# Designing a minibinder against a bacterial BFN domain-containing protein

A phenylalanine near the C-terminus marks the binding site on this bacterial BFN domain-containing protein. In the starting design, an 87-residue minibinder of three helices, side chains from the first two helices gather around its ring. All structures and binding outcomes here are computed predictions, with no measured affinities behind them.

Target sequence: MIPVLIAGLAVDTRSQPVVILKPLDDEVGRGRILPIWIGGLEAAAIVAGLNEVSPPRPLTLDLMRDVIQSLDAEVERIEVTRLEEGTFFAEITLDTPGGERVLDARPSDAIGLSLRTGTTIWVAEEVLDRAGIVMEQDVDEEAEVAAFSEFLEHVDPEDFQG

Starting design: RSRRRRLFRRLIRLAIRYIRVLFRRAERDPGLWEEFRRELEAVSDYVELAFRLYLRGAGRDPAERRFAEEQYEVFMDVVEELLERAR

Folding the sequences together gives this model.
Amino acid sequence: MIPVLIAGLAVDTRSQPVVILKPLDDEVGRGRILPIWIGGLEAAAIVAGLNEVSPPRPLTLDLMRDVIQSLDAEVERIEVTRLEEGTFFAEITLDTPGGERVLDARPSDAIGLSLRTGTTIWVAEEVLDRAGIVMEQDVDEEAEVAAFSEFLEHVDPEDFQG
Amino acid sequence: RSRRRRLFRRLIRLAIRYIRVLFRRAERDPGLWEEFRRELEAVSDYVELAFRLYLRGAGRDPAERRFAEEQYEVFMDVVEELLERAR
Repeated sequence: MIPVLIAGLAVDTRSQPVVILKPLDDEVGRGRILPIWIGGLEAAAIVAGLNEVSPPRPLTLDLMRDVIQSLDAEVERIEVTRLEEGTFFAEITLDTPGGERVLDARPSDAIGLSLRTGTTIWVAEEVLDRAGIVMEQDVDEEAEVAAFSEFLEHVDPEDFQG
Repeated sequence: RSRRRRLFRRLIRLAIRYIRVLFRRAERDPGLWEEFRRELEAVSDYVELAFRLYLRGAGRDPAERRFAEEQYEVFMDVVEELLERAR
């Protein structure tokens, strides 16, 4: 299992939304990204999560998070586990008072939920191997060094404690 | 909660990228290996401090602790890889 970030949303040549997952460590991912085609409503939910929008009334995924919390449960893991005949499958693992629960989910819903819970998304290596796309990227070493230095200059270690 | 997670995840991502840049530079210029080792230690010390502070804020919250431990392990796996390759 490889930890990934949501790199963003794009549209293909037919204006269909695509969510882009990118490995946390580019070298472990061997420079690959994972494109997952999703629906328009699902894309809107992911956009809302990326922008941390707090609507006056909870959207479906916000309500789902609230229901999970109201039952004293937590979203433990989110995994994109397999690709079968062009369909991606995800699992949501809950840590509940009654024990661990594993739910089957569309990747779009699991990803949208992850944005509301802060849960790390994992991708099976075989999914990345089969559906991943090598993205040629020029590494700007000076920019990467500067990004880390700037982060350290503007972050107080106490911010990690809360 | 999610704000702290994003901050820690960003630290881990940037720290990994930084130490991999330093490693690649040392591969190209062997005179940089001593500097690489000092910087790797300094970065690792900072990440460990951030991890300890995160755990303090998490208290006994198992989801928060699991998140931080997973992120820290990803970073430490890279550190271990780079140290082995630097031999």

Binder helix 1 lays hydrophobic residues against that ring, target F160, and against target F148 and F151, while its arginines meet acidic side chains and backbone. Helix 2 also covers the target's C-terminal segment, and helix 3 reaches its strands. Every edit is in the binder, and each candidate is compared with the template, the best design up to that point.

## The acidic and aromatic patches

Candidate 1 combines R28L and R66S and underperforms the starting design in silico by a wide margin. In the template, binder R28 forms a salt bridge with target E141, and R66 with target E76 and D95. Neither replacement is charged, so lost charge pairing is a plausible cause, but the candidate cannot be placed reliably on the target and neither edit is tested alone.

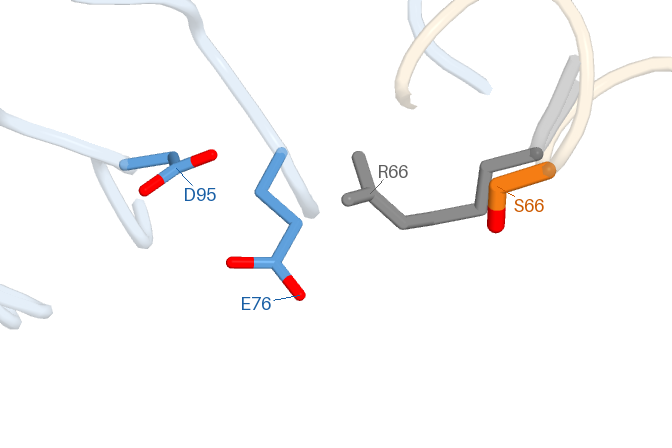
R66S beside target E76 and D95, with the old side chain in gray, the new one in orange and target residues in blue. Each close-up shows one of several predicted models, with close polar atoms joined by dashes; only those that persist from model to model count as bonds in the text.

With L11F and E70F, candidate 2 is predicted to bind more weakly. Binder L11 originally rests against target F151 and F160, and E70 against target W122. Extra rings might seem suited to these aromatic neighbors, but they also need room. The modelled binding arrangement is too uncertain to show what either does.

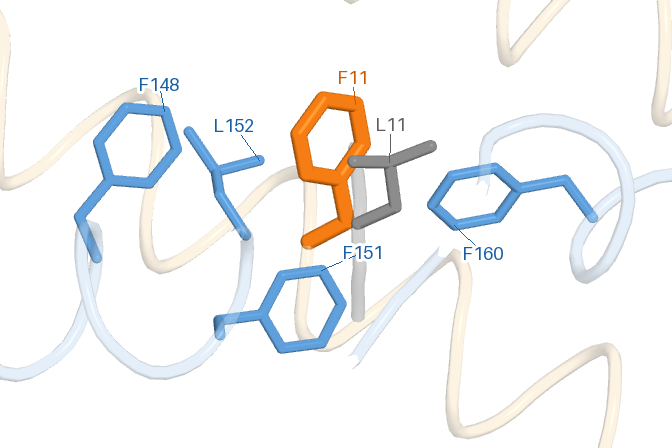
L11F with target F148, F151, L152 and F160.

## The start of helix 1 and the C-terminal segment

S2V, the only edit in candidate 3, is predicted to strengthen binding greatly. The serine has no lasting contact, whereas the valine sits against target T117 and G118. Further along the binder, R6 gains a hydrogen bond to the backbone of target L115, R9 gains one to target T120, and R13 reaches target L24. A small nonpolar group probably helps seat this end of the helix. Candidate 3 becomes the template.

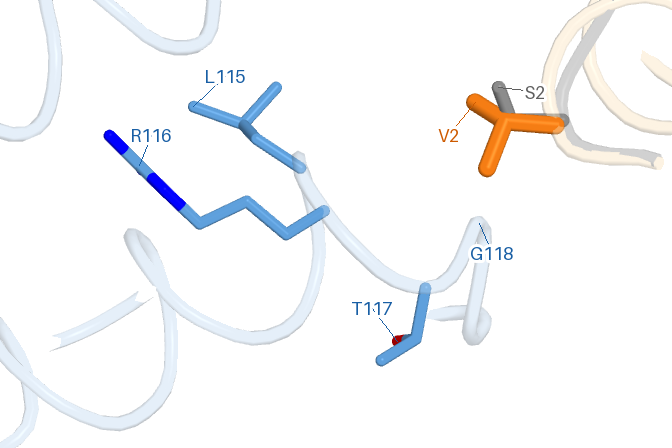
S2V with target L115, R116, T117 and G118.

Candidate 4 carries L53E and P62R and outperforms that template in silico. In helix 2, the glutamate keeps the leucine's contact with target P157 and adds target E158. In helix 3, arginine replaces a proline with no stable contact and forms a salt bridge with target D95. Binder Y54 also takes over from Y46 against target F160. The new charge pair is an appealing explanation, although the edits cannot be separated. Both are carried forward.

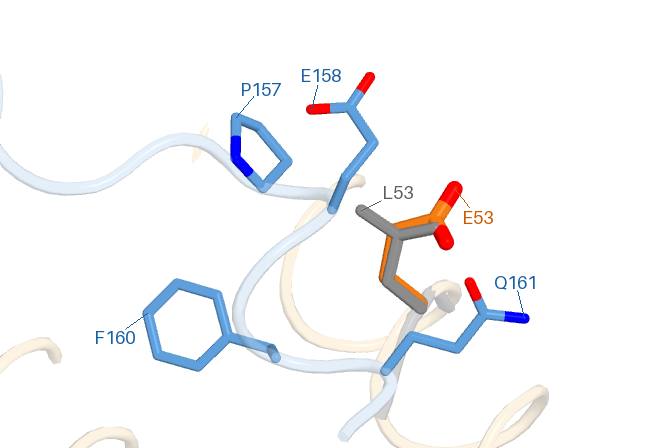
L53E with target P157, E158, F160 and Q161.

In candidate 5, R9W is predicted to weaken binding sharply. The template's arginine lies against target L5 and forms hydrogen bonds to target T120 and the backbone of G118. The tryptophan variant has no dependable position on the target, so the cause is unseen, but a broad, rigid ring may not fit where a flexible chain does.

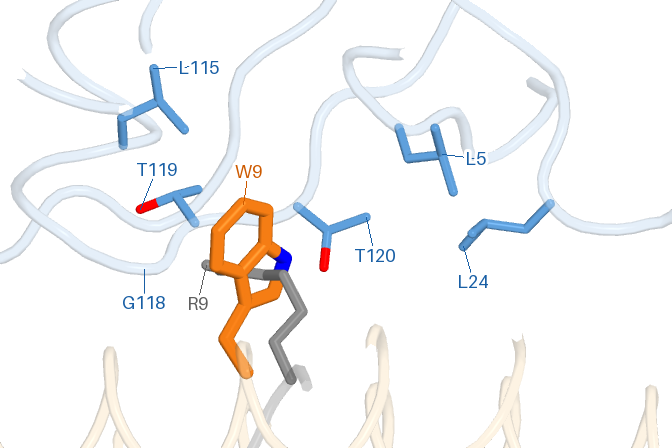
R9W with target L5, L24, L115, G118, T119 and T120.

Tighter binding is predicted for candidate 6, which pairs F8Y with Y46W. Either ring at binder position 8 contacts target F160. At position 46, tyrosine touches target L152 and P157 and forms a hydrogen bond to the backbone of V155. Tryptophan gives up that bond but spreads across target L152, V155, D156, P157 and F160. This wider coverage is the likelier source of the gain, though it is not isolated. Both edits enter the template.

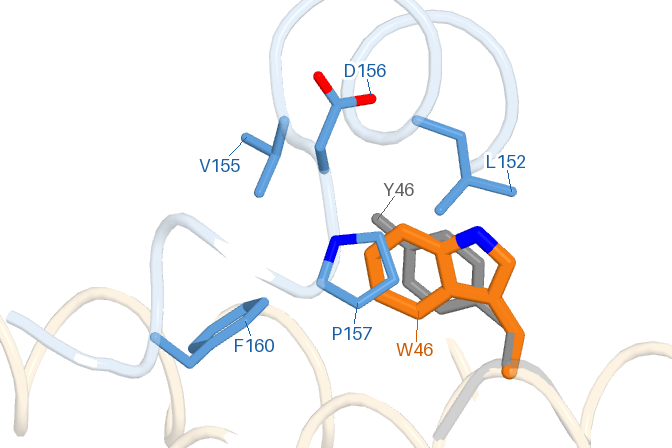
Y46W with target L152, V155, D156, P157 and F160.

## Polar edges and the surroundings of target P157

Candidate 7 introduces R1Q, R5H, R25K and R66K, and its predicted binding is much weaker. Binder Q1 loses the arginine's salt bridge to target E74, and H5 only grazes target G118. K25 pairs with target E142 instead of E141, while K66 keeps the bridge to target E76. Binder V2 also shifts from target T117 and G118 to E52. Unseating the start of helix 1 could explain the drop, but no single edit can be blamed.

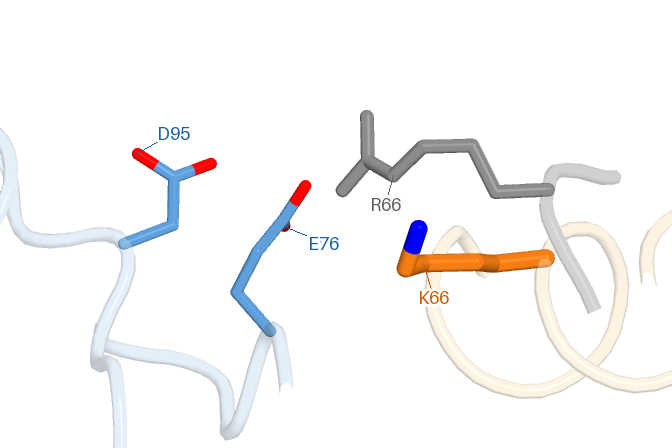
R66K with target E76 and D95.

Candidate 8, with E53N and Y54F, underperforms in silico. The asparagine retains contact with target P157 and E158, and adds target Q161 and a hydrogen bond to the P157 backbone. The phenylalanine meets target F160 as the tyrosine does. Elsewhere, binder R4 loses a hydrogen bond to the target backbone while R5 gains one. These contacts do not readily explain the decline.

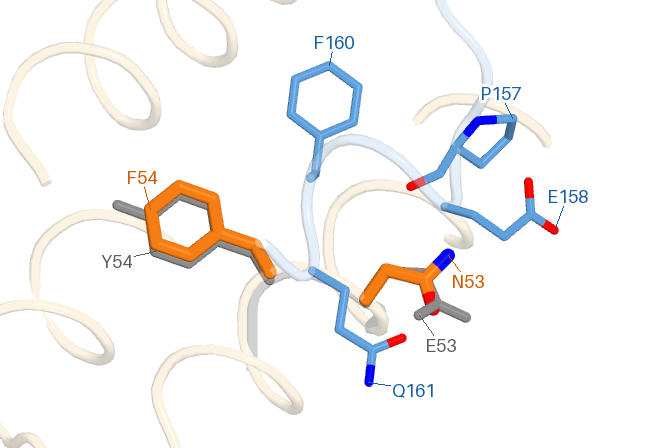
E53N and Y54F with target P157, E158, F160 and Q161.

Together, Y8F, E53N, A63V and Q71L are predicted to strengthen binding in candidate 9. The restored binder F8 stays on target F160. N53 again bonds to the backbone of target P157, and trades contact with target E158 for Q161. V63 extends the alanine's contact with target E74 to E76 and D95, while L71 gives up a hydrogen bond to target T120 and only brushes the surface. Fuller packing under helix 3 may contribute, but E53N's opposite outcomes in different company show how hard it is to assign credit. All four edits are kept.

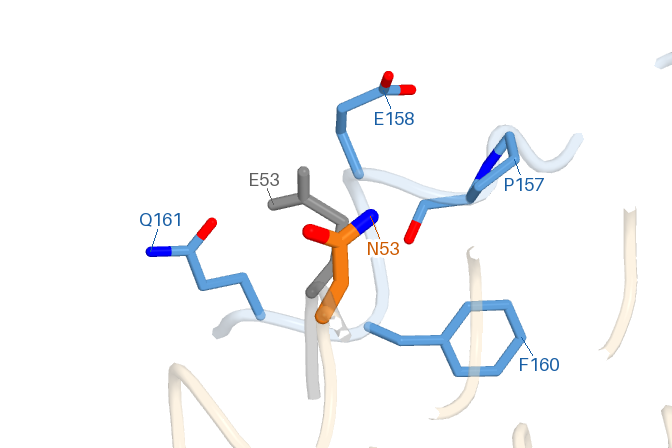
E53N with target P157, E158, F160 and Q161.

## Along helix 1 and around the target's phenylalanines

For candidate 10, L14M and Y18Q give weaker predicted binding. Binder M14 keeps the leucine's partners, target A147, F148 and F151, and Q18 keeps the tyrosine's, target V145 and F148. Having the same neighbors need not mean fitting them equally well: a flexible methionine and a polar glutamine may cover this hydrophobic face less effectively.

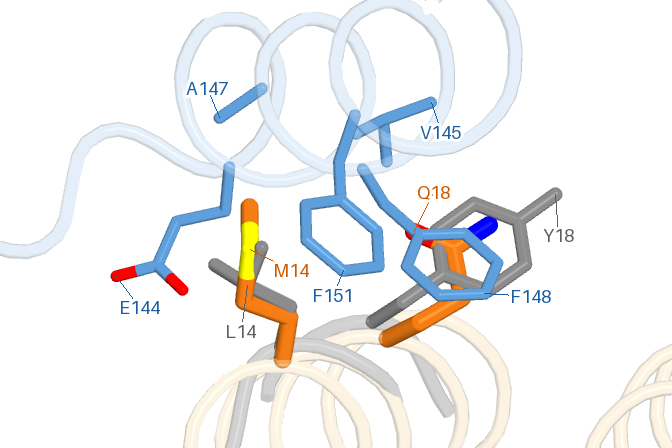
L14M and Y18Q with target E144, V145, A147, F148 and F151.

Candidate 11 brings R4D, R25K, Y54F and D61E and performs about as well as the template in silico. Binder D4 loses the arginine's packing and backbone hydrogen bond at target F160, and K25 touches target E141 without the former salt bridge. F54 keeps target F160 and adds G162, while E61 escapes the aspartate's like-charge encounter with target E74. Gains and losses may cancel, or these contacts may matter little. The template stands.

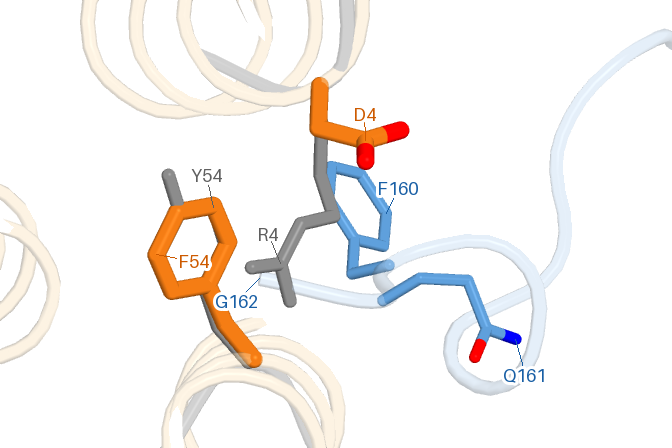
Y54F and R4D with target F160, Q161 and G162.

L11F returns alongside R20Q in candidate 12, which is predicted to bind more weakly. Binder F11 adds target F148 and L152 to the leucine's contacts, but binder A15 loses target F148 and W46 loses target V155, which suggests crowding. Q20 replaces salt bridges to target D25 and E27 with a hydrogen bond to D25 and simple contact with E27. Either edit could be responsible.

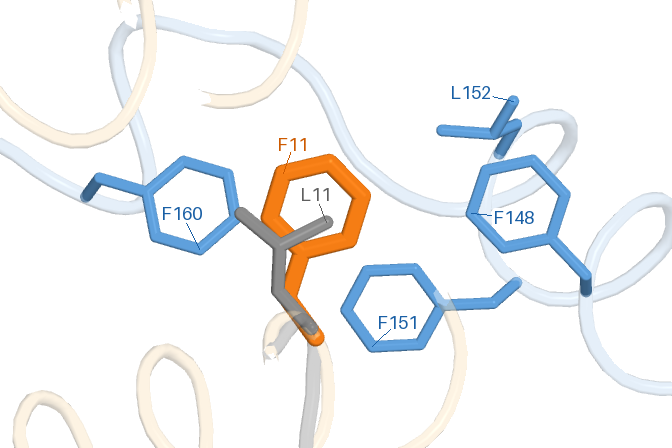
L11F with target F148, F151, L152 and F160.

The edits in candidate 13, R20K and W46I, also weaken predicted binding. Lysine preserves the salt bridges to target D25 and E27, although binder R24 loses its own to E27. Isoleucine reaches only target L152, abandoning the tryptophan's contacts from target V155 to F160. That lost coverage is the more evident cost and fits the result of candidate 6, though a contribution from the lysine remains possible.

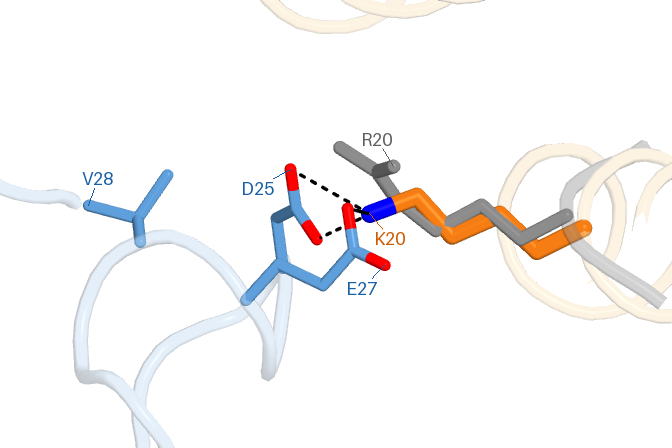
R20K with target D25, E27 and V28.

R9L leaves predicted binding essentially unchanged in candidate 14 and is not adopted. The leucine keeps contact with target L24 but cannot make the arginine's hydrogen bonds to target G118 and T120. Those bonds appear dispensable in this template, which points to size or shape as the problem with the earlier tryptophan.

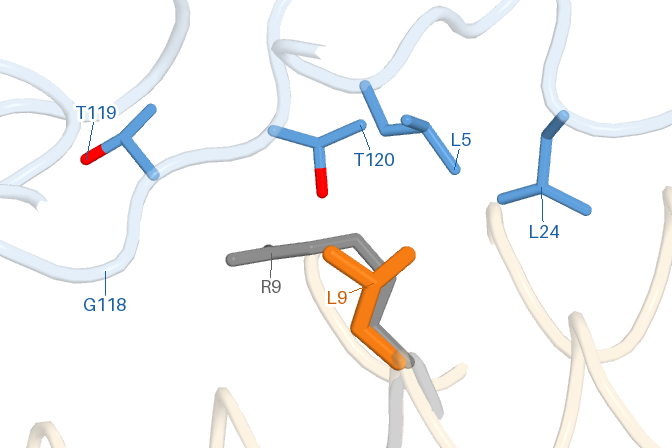
R9L with target L5, L24, G118, T119 and T120.

Candidate 15, carrying only L22R, is level with the template in silico. The leucine makes no sustained contact and the arginine just skims target V145, forming no salt bridge. Added positive charge seems to offer little without an acidic partner, and the edit is dropped.

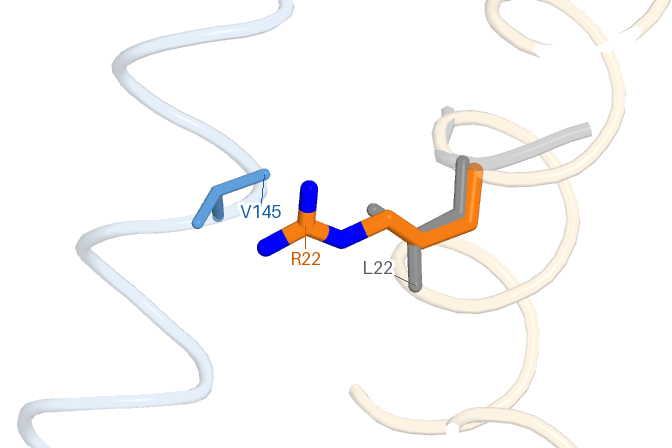
L22R with target V145.

With F8L and I16V, candidate 16 shows no appreciable change in predicted binding. Binder L8 still meets target F160 and V16 still meets target D25, so somewhat smaller hydrophobic side chains appear adequate at both positions. The template is retained.

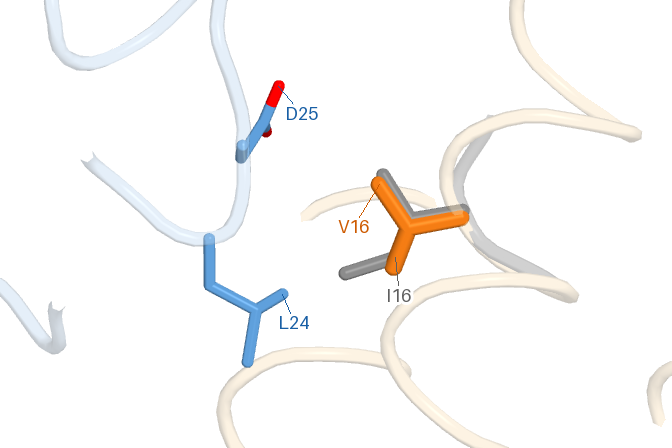
I16V with target L24 and D25.

## The final interface

The best design overall is candidate 9, which differs from the start by S2V, Y46W, L53N, P62R, A63V and Q71L. It is predicted to bind far more tightly than the starting design, and its interface is modelled with confidence.

Final design: RVRRRRLFRRLIRLAIRYIRVLFRRAERDPGLWEEFRRELEAVSDWVELAFRNYLRGAGRDRVERRFAEELYEVFMDVVEELLERAR

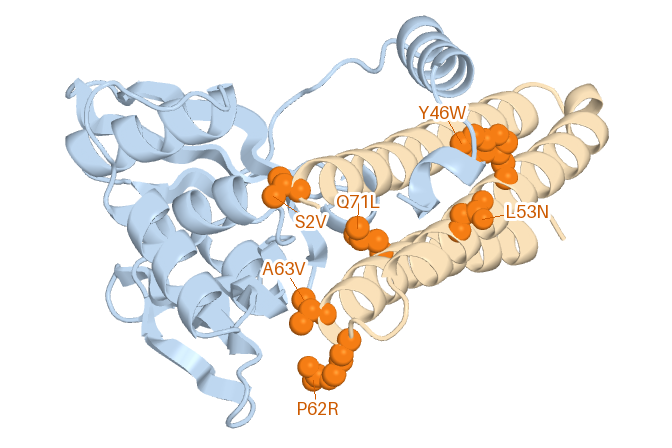
The final complex, with the target in pale blue, the binder in pale orange and the side chains that differ from the start as orange spheres.

The predictions favor a fitted hydrophobic face against target F148, F151 and F160, with binder L7, L11, L14 and Y18, a phenylalanine or leucine at position 8, and a broad tryptophan at position 46 spanning target L152 to F160. Valine at binder position 2, beside target T117, is the one gain traced to a single edit.

Around this core, the predictions favor arginines that face acidic partners: binder R1 at target E74, R20 at target D25 and E27, R28 at target E141, and R62 and R66 at target E76 and D95. Binder V63 lies against that last patch, and N53 bonds to the backbone of target P157. Evidence for these positions comes from combined edits.

Binder position 9 accepts arginine or leucine, but the predictions clearly disfavor tryptophan there. More tentatively, they argue against enlarging L11, shrinking W46, making the hydrophobic face more polar, or replacing several charge-paired arginines at once.